User: The target is an Immunity protein 40 domain-containing protein from Gammaproteobacteria.

Target sequence: MNNLLELYARCGKTLLDIGINEAALPISKIDEAINLFKKNNLLILGGDVYKKGSEGGFEFIYASWSYDSNDIQESILVARDYLEKFKEQDFYVVFVIKLLNHK

Starting nanobody, numbered sequentially: QVQLQESGGGLVQAGGSLRLSCTYSGQTSDVYGVGWFRQAPGKERETVATINILLGIAQYADAVKGRFTISRDNAKDTVYLEMNSLKPEDTAVYYCASRPYSSGPREFDNWGQGTQVTVSS

In silico complex, binder last:
Amino acid sequence: MNNLLELYARCGKTLLDIGINEAALPISKIDEAINLFKKNNLLILGGDVYKKGSEGGFEFIYASWSYDSNDIQESILVARDYLEKFKEQDFYVVFVIKLLNHK
Amino acid sequence: QVQLQESGGGLVQAGGSLRLSCTYSGQTSDVYGVGWFRQAPGKERETVATINILLGIAQYADAVKGRFTISRDNAKDTVYLEMNSLKPEDTAVYYCASRPYSSGPREFDNWGQGTQVTVSS
């Protein structure tokens, strides 16, 4: 958990200026993030992709995915498959994650 | 359904401090995030700060950065807003609201009743 918080503190970007109450990670940090989600038994329910524009603000590109089941490994594969097409450094990702064994 | 109750509002002089509390109950495992919002008379409601419950990642409006701190205590299902260096323009009704895992990133679906904060000059 602490390593995941440190990743967001180091690399996370607020989206509040476009009305989104989330922090996004640069696409270059996706592998590190997913490895930390797996290590902490976190289910990836989905996410959204944003692009950082030339004037430094974030843009809606209407790219999102969801995963509607409860298999952590499958949720990772779904996320990686969706995100593979976003390879440029100006893409940023919001993840929606959940602790699977919380009741 | 999730129910939220704010407390800690009141009258304070400029430069003073207050701590607001928001306790949520009901289907609390469904709470993805909690936010503090405020609305002054004749103005639109605005975001003050939000927090992700699982990770504790916080976001702040520019107007409150460095002065306000949002935090959570998951053992008590409570989110706090510590407000320091208060200014008259911080005067508003403060609402807490929760966002479930099923809602979109802009949608806070469950709202408290609000607590008045008044900052005198």

Advisor: All structures and binding effects here are computed predictions that experiments would have to confirm.

User: Say whether S29P+Y32W+T50I in the nanobody raises binding. S29 grazes target H102 and K103, Y32 hydrogen-bonds to target E22 and touches V96, and T50 meets target N21.

Advisor: It doesn't; predicted binding falls sharply. No reliable pose emerges. Losing the Y32 hydroxyl may matter, but the substitutions can't be separated.

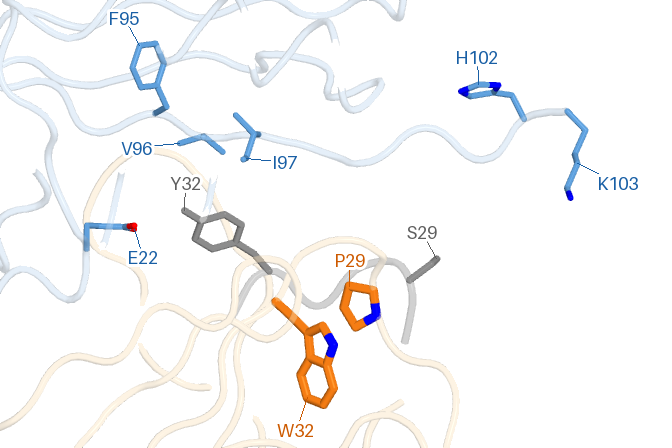
Y32W and S29P near target E22, V96 and H102, with old side chains gray, new ones orange and target residues blue. In every panel, a dashed line is a polar contact in that particular model; the text counts only contacts that most of the models share.

User: Is binding preserved with N52L+A58P+P100E? None of these positions steadily contacts the target.

Advisor: Preserved and improved, in the prediction, so this becomes the working design. In CDR2, L52 meets target E22, and nearby L55 gains target L5 and Y8. Added hydrophobic packing plausibly outweighs a lost hydrogen bond from binder Q59 to target T14.

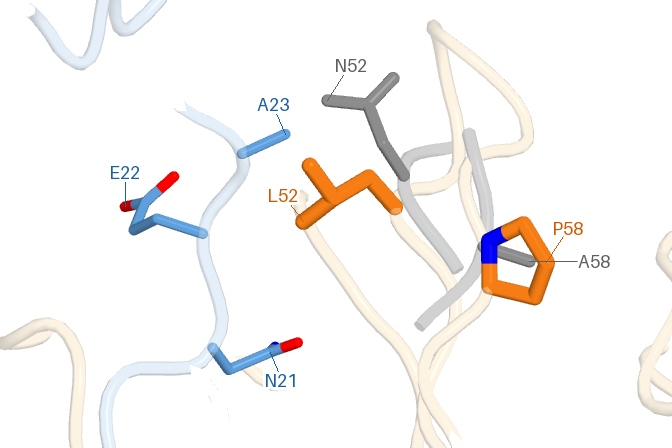
N52L and A58P beside target N21, E22 and A23.

User: Is T50N+L52F+L55S bad news for binding? T50 hydrogen-bonds to target N21, L52 touches target E22, and L55 lies against target L4, L5, Y8 and I97.

Advisor: Yes, the prediction is much worse, with no dependable pose. A small, polar serine probably can't cover that hydrophobic patch, though the other substitutions may contribute.

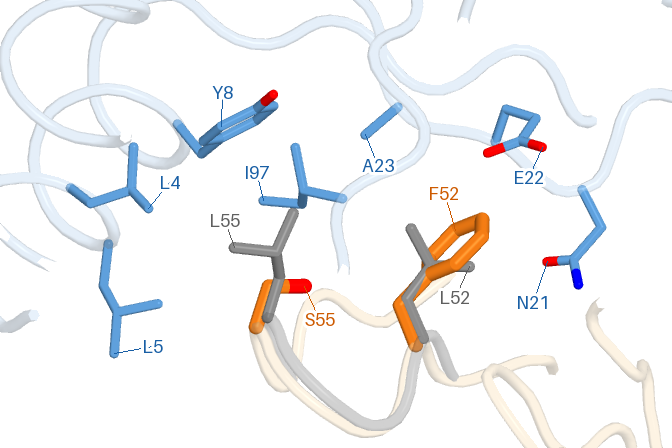
L55S and L52F overlaid on the earlier pose, near target L4, Y8, E22 and I97.

User: Is Y32R+Y101G likely to strengthen binding? Y32 contacts target E22 and V96. Y101, in CDR3, covers target L45, V96 and K98 and hydrogen-bonds to the I97 backbone.

Advisor: No, it is predicted to weaken it greatly. R32 forms a salt bridge with target E22, but G101 only brushes V96. The charge pair apparently can't replace the lost aromatic packing.

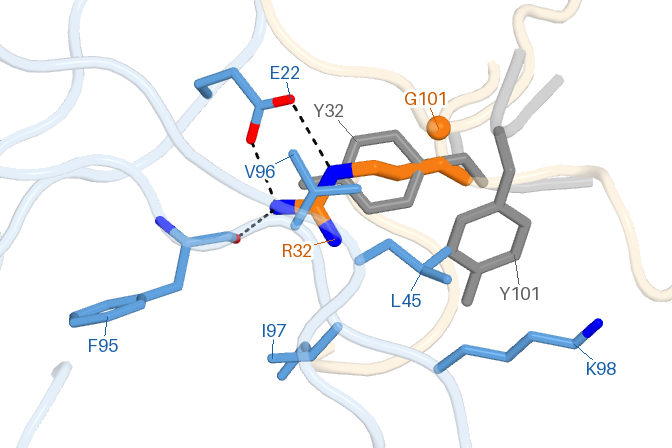
Y32R and Y101G near target E22, L45, V96 and K98.

User: Does D30N+S102G disrupt association? D30 grazes target K98, and S102 has no steady contact.

Advisor: No, predicted association improves, and both substitutions join the working design. The contacts are unchanged and don't explain the gain.

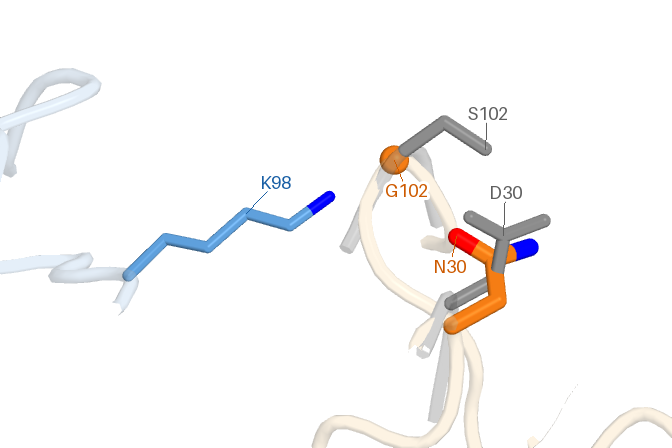
D30N and S102G, with target K98.

User: Say whether R99I+E107V raises binding. In CDR3, R99 forms a salt bridge with target E22 and hydrogen-bonds to the N21 backbone. E107 has no steady contact.

Advisor: It doesn't; modelled binding drops steeply. I99 rests against target N21 but can make neither polar interaction, which likely accounts for much of the loss.

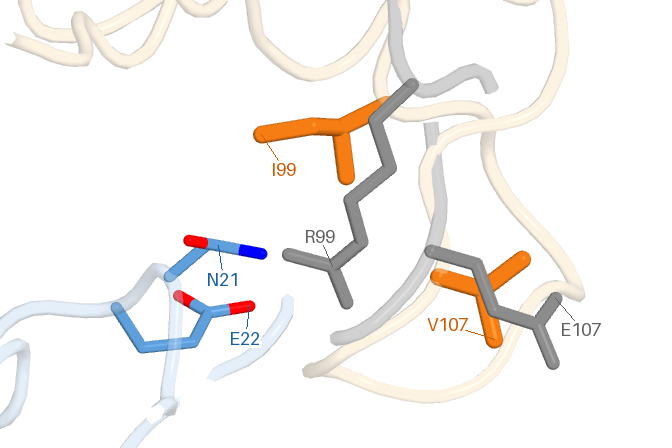
R99I and E107V, with target N21 and E22.

User: Is binding preserved with G33S+S103P+E107V? None of the three steadily touches the target.

Advisor: No, predicted binding is reduced. The new residues make no steady contact either, but binder T47 leaves target L16, and binder Q59 loses hydrogen bonds to the target's L15 and L16 backbone. The effect seems indirect.

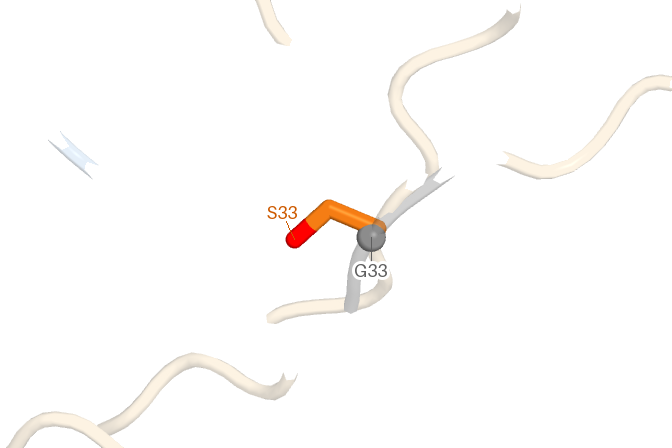
G33S, with no target residue close enough to draw.

User: Is R99I+S103P bad news? Again, R99 holds target N21 and E22, while S103 has no steady contact.

Advisor: Yes, the predicted loss is large. I99 just rests on target N21, although binder R106 picks up salt bridges with target E22 and D48. Two steep drops now share R99I, pointing to the arginine's importance.

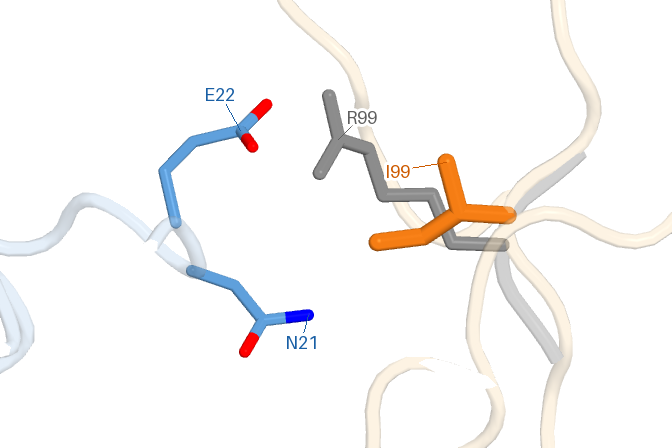
R99I beside target N21 and E22.

User: Is S103P+E107V, at two positions without steady contacts, likely to strengthen binding?

Advisor: No, it is predicted to weaken it. Binder R106 reaches target E22, but binder P105 loses target I20 and its backbone hydrogen bond with N21, suggesting a reshaped CDR3. Each substitution fared worse alongside R99I, further implicating that change.

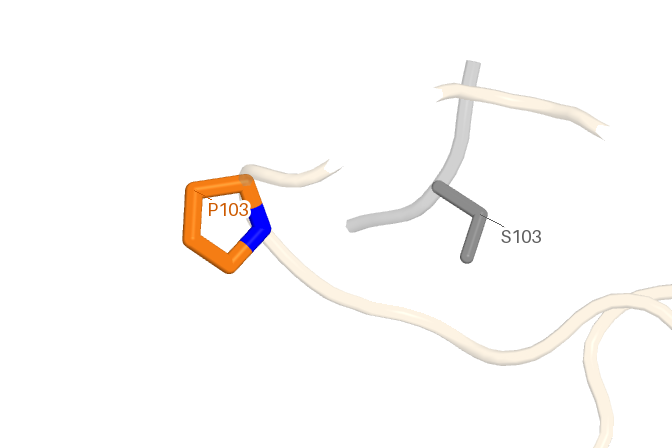
S103P with the earlier binder overlaid on the new pose, and no target residue close enough to draw.

User: Does Y32V+Y101F disrupt association? Both tyrosines touch target V96, with Y32 hydrogen-bonding to E22 and Y101 to the I97 backbone.

Advisor: Yes, severely in the prediction, which yields no reliable pose. Both hydroxyls are gone, so hydrophobic bulk alone may not suffice at one or both positions.

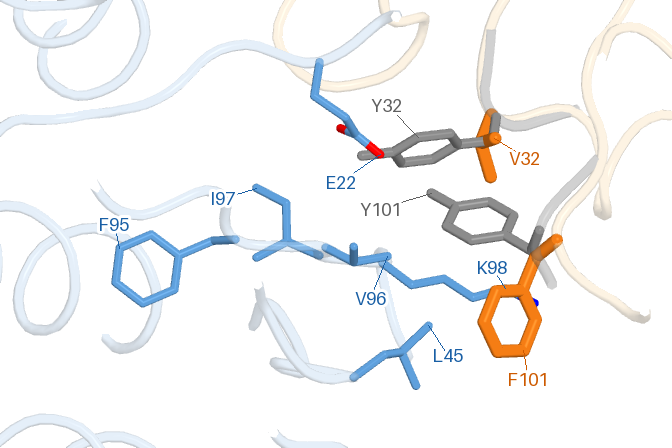
Y101F and Y32V overlaid on the earlier pose, near target E22, V96 and I97.

User: Say whether S29N+L54M raises binding. S29 touches target H102, and L54 sits against target I97 and K98.

Advisor: It doesn't; computed binding is far lower. N29 only skims target K98, and M54 shifts to target L99. Branched leucine may fit the I97 surface better than flexible methionine, though S29N could share the blame.

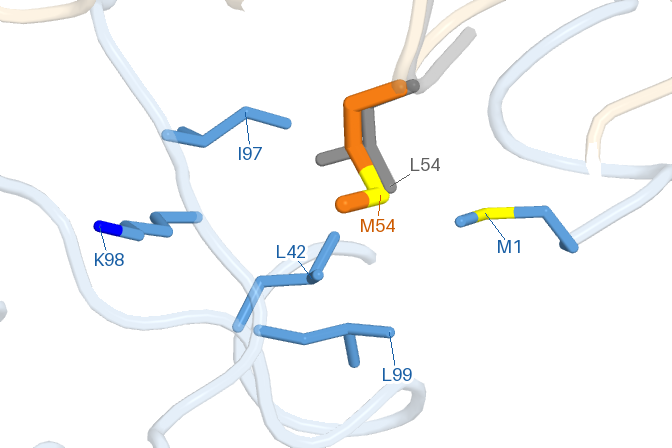
L54M near target I97, K98 and L99.

User: Is binding preserved with N30S+I57F? N30 brushes target K98, and I57 contacts target Y8 and A23.

Advisor: Preserved and predicted to improve, making this the working design. S30 has no steady contact, while F57 keeps target Y8 and A23 and adds G12, K13 and T14. The broad ring probably fills space that isoleucine left open.

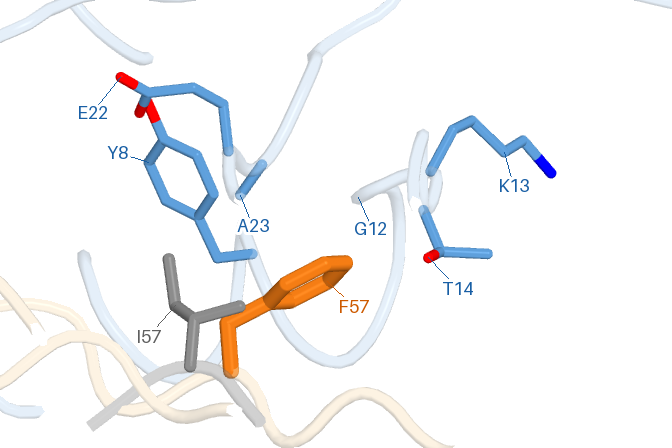
I57F among target Y8, G12, K13, T14 and A23.

User: Is F57I+S103N bad news? F57 spans target Y8, G12 to T14 and A23, and S103 has no steady contact.

Advisor: Yes, predicted binding is much weaker. I57 keeps only target Y8, and binder P105 loses its backbone bond to target N21. Removing the ring likely hurts, and N103 may also disturb CDR3.

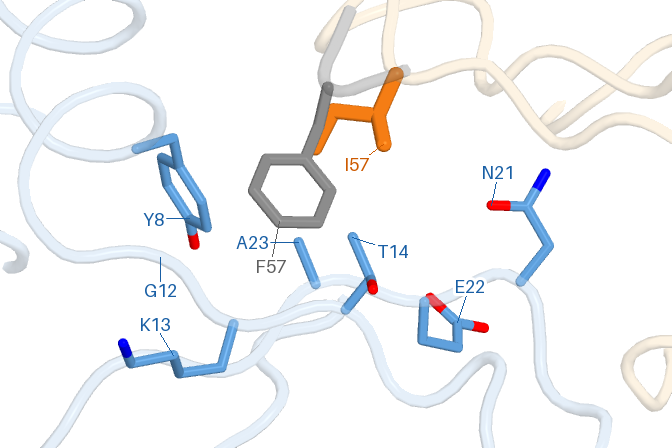
F57I near target Y8, T14 and A23.

User: Is F57I+R99A likely to strengthen binding? F57 covers that same patch, and R99 bonds to target N21 and E22.

Advisor: No, a large loss is predicted, with no trustworthy pose. Giving up both the ring's packing and the salt bridge is probably too costly.

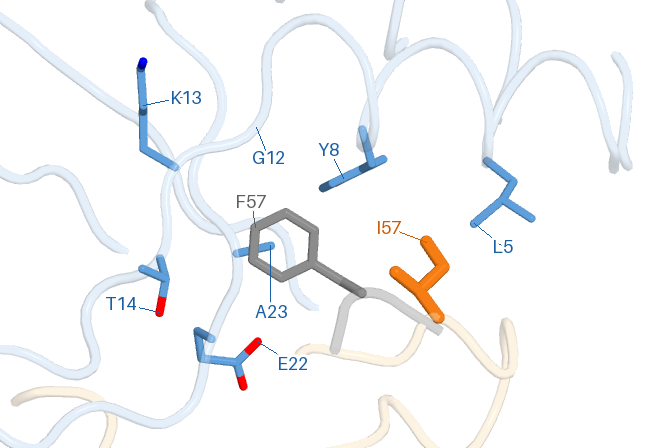
F57I with target Y8, G12, T14 and A23.

User: Does F57T+R99S+P105R disrupt association? F57 and R99 have those same contacts, while P105 touches target I20 and shares a backbone hydrogen bond with N21.

Advisor: Yes, predicted association is weaker. T57 keeps only target A23 and S99 loses contact, but R105 forms salt bridges with target E22 and D48. It may partly replace R99, which would explain a milder drop than in the other designs lacking that arginine.

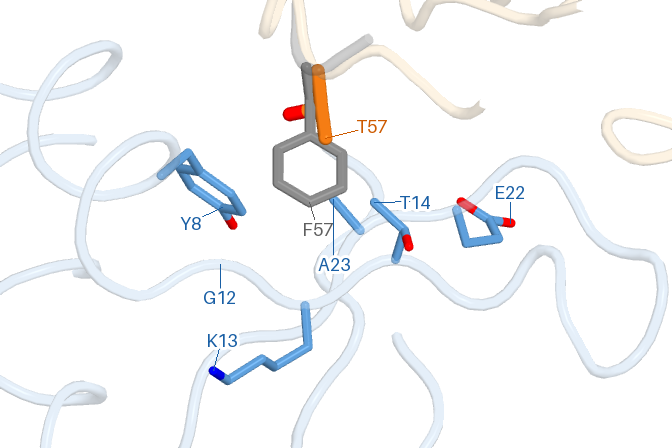
F57T near target Y8, T14 and A23.

User: Say whether L55G+F108R raises binding. L55 lies against target L4, Y8 and I97, and F108 against target N21.

Advisor: It doesn't; modelled binding falls heavily, and no convincing pose remains. Like serine, glycine would leave the hydrophobic patch uncovered, though F108R may also hurt.

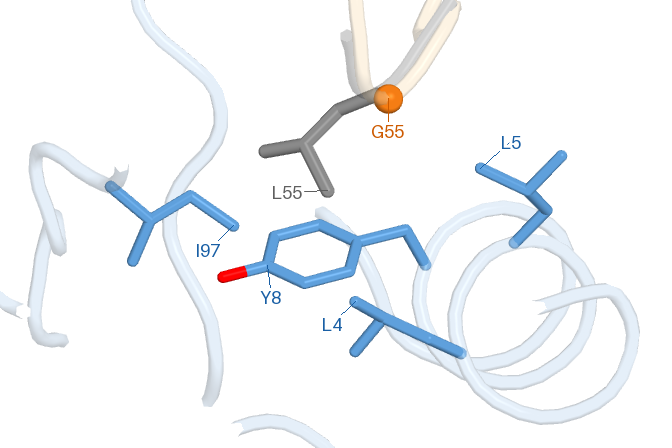
L55G overlaid on the earlier pose, near target L4, Y8 and I97.

User: Is binding preserved with L52I+Q59L? L52 now only grazes target N21, E22 and A23. Q59 hydrogen-bonds to target T14 and the backbone of L15 and E22.

Advisor: Preserved and improved, by prediction, so both enter the working design. I52 settles against target E22 and A23, and L59 against T14, L16, N21 and E22. Closer nonpolar packing seems to outweigh glutamine's hydrogen bonds.

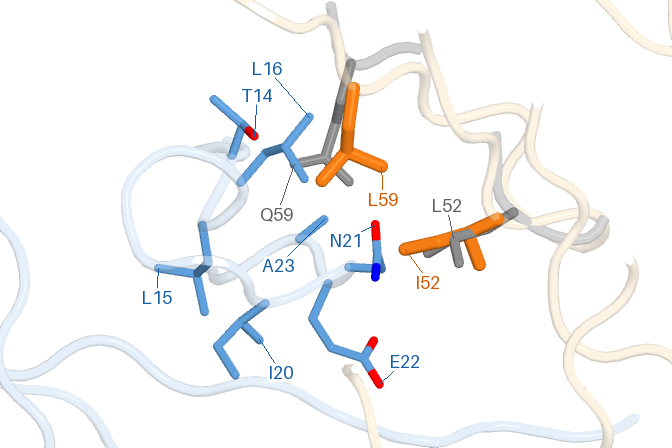
Q59L and L52I among target T14, L16, N21, E22 and A23.

User: Is L54P+L59I bad news? L54 touches target M1, I97 and K98, and L59 touches target T14, L16, N21 and E22.

Advisor: Yes, predicted binding declines. I59 keeps the same partners, but P54 retains only target I97, and binder T50 loses its hydrogen bond to target N21. Proline is the likelier cause, being shorter and possibly bending CDR2.

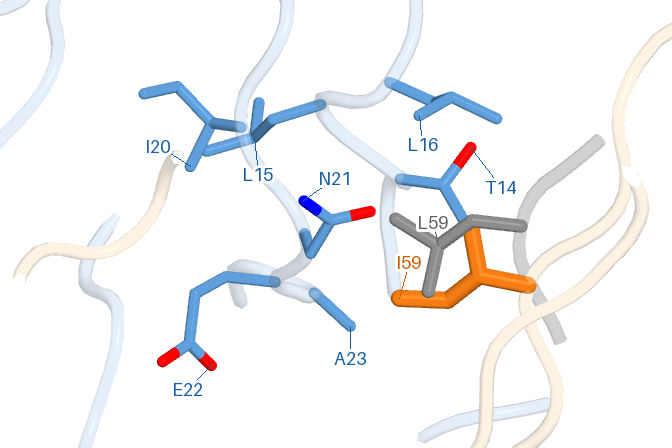
L59I near target T14, L16, N21 and E22.

User: Which design is best overall, and what does this target want?

Advisor: The best carries D30S+N52I+I57F+A58P+Q59L+P100E+S102G. It is predicted to bind far better than the start, with a confidently modelled interface.

Final sequence: QVQLQESGGGLVQAGGSLRLSCTYSGQTSSVYGVGWFRQAPGKERETVATIIILLGFPLYADAVKGRFTISRDNAKDTVYLEMNSLKPEDTAVYYCASREYGSGPREFDNWGQGTQVTVSS

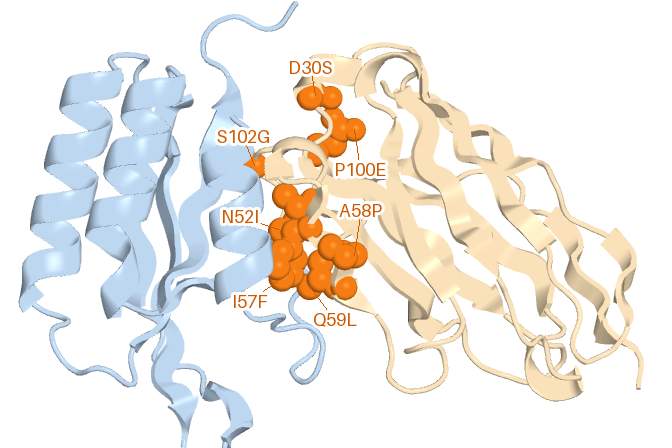
The final complex, target pale blue and binder pale orange, with side chains that differ from the start as orange spheres.

Substitutions always came in groups, so individual roles are inferred. The predictions favor a hydrophobic CDR2: leucines at 54 and 55 over target M1, L4, Y8 and I97, an aromatic ring at 57 reaching from target Y8 to T14, and aliphatic side chains at 52 and 59 around target L16, E22 and A23.

They also favor polar partners for target N21 and E22, supplied by the binder's R99, the hydroxyls of Y32 and T50, and the backbone of P105. Binder Y101 adds a ring over target L45, V96 and K98 and a hydrogen bond to the I97 backbone.

The predictions argue against shrinking binder positions 55 or 57, replacing L54, R99 or the interface tyrosines, and altering S103 and E107, which may shape CDR3 without steadily touching the target.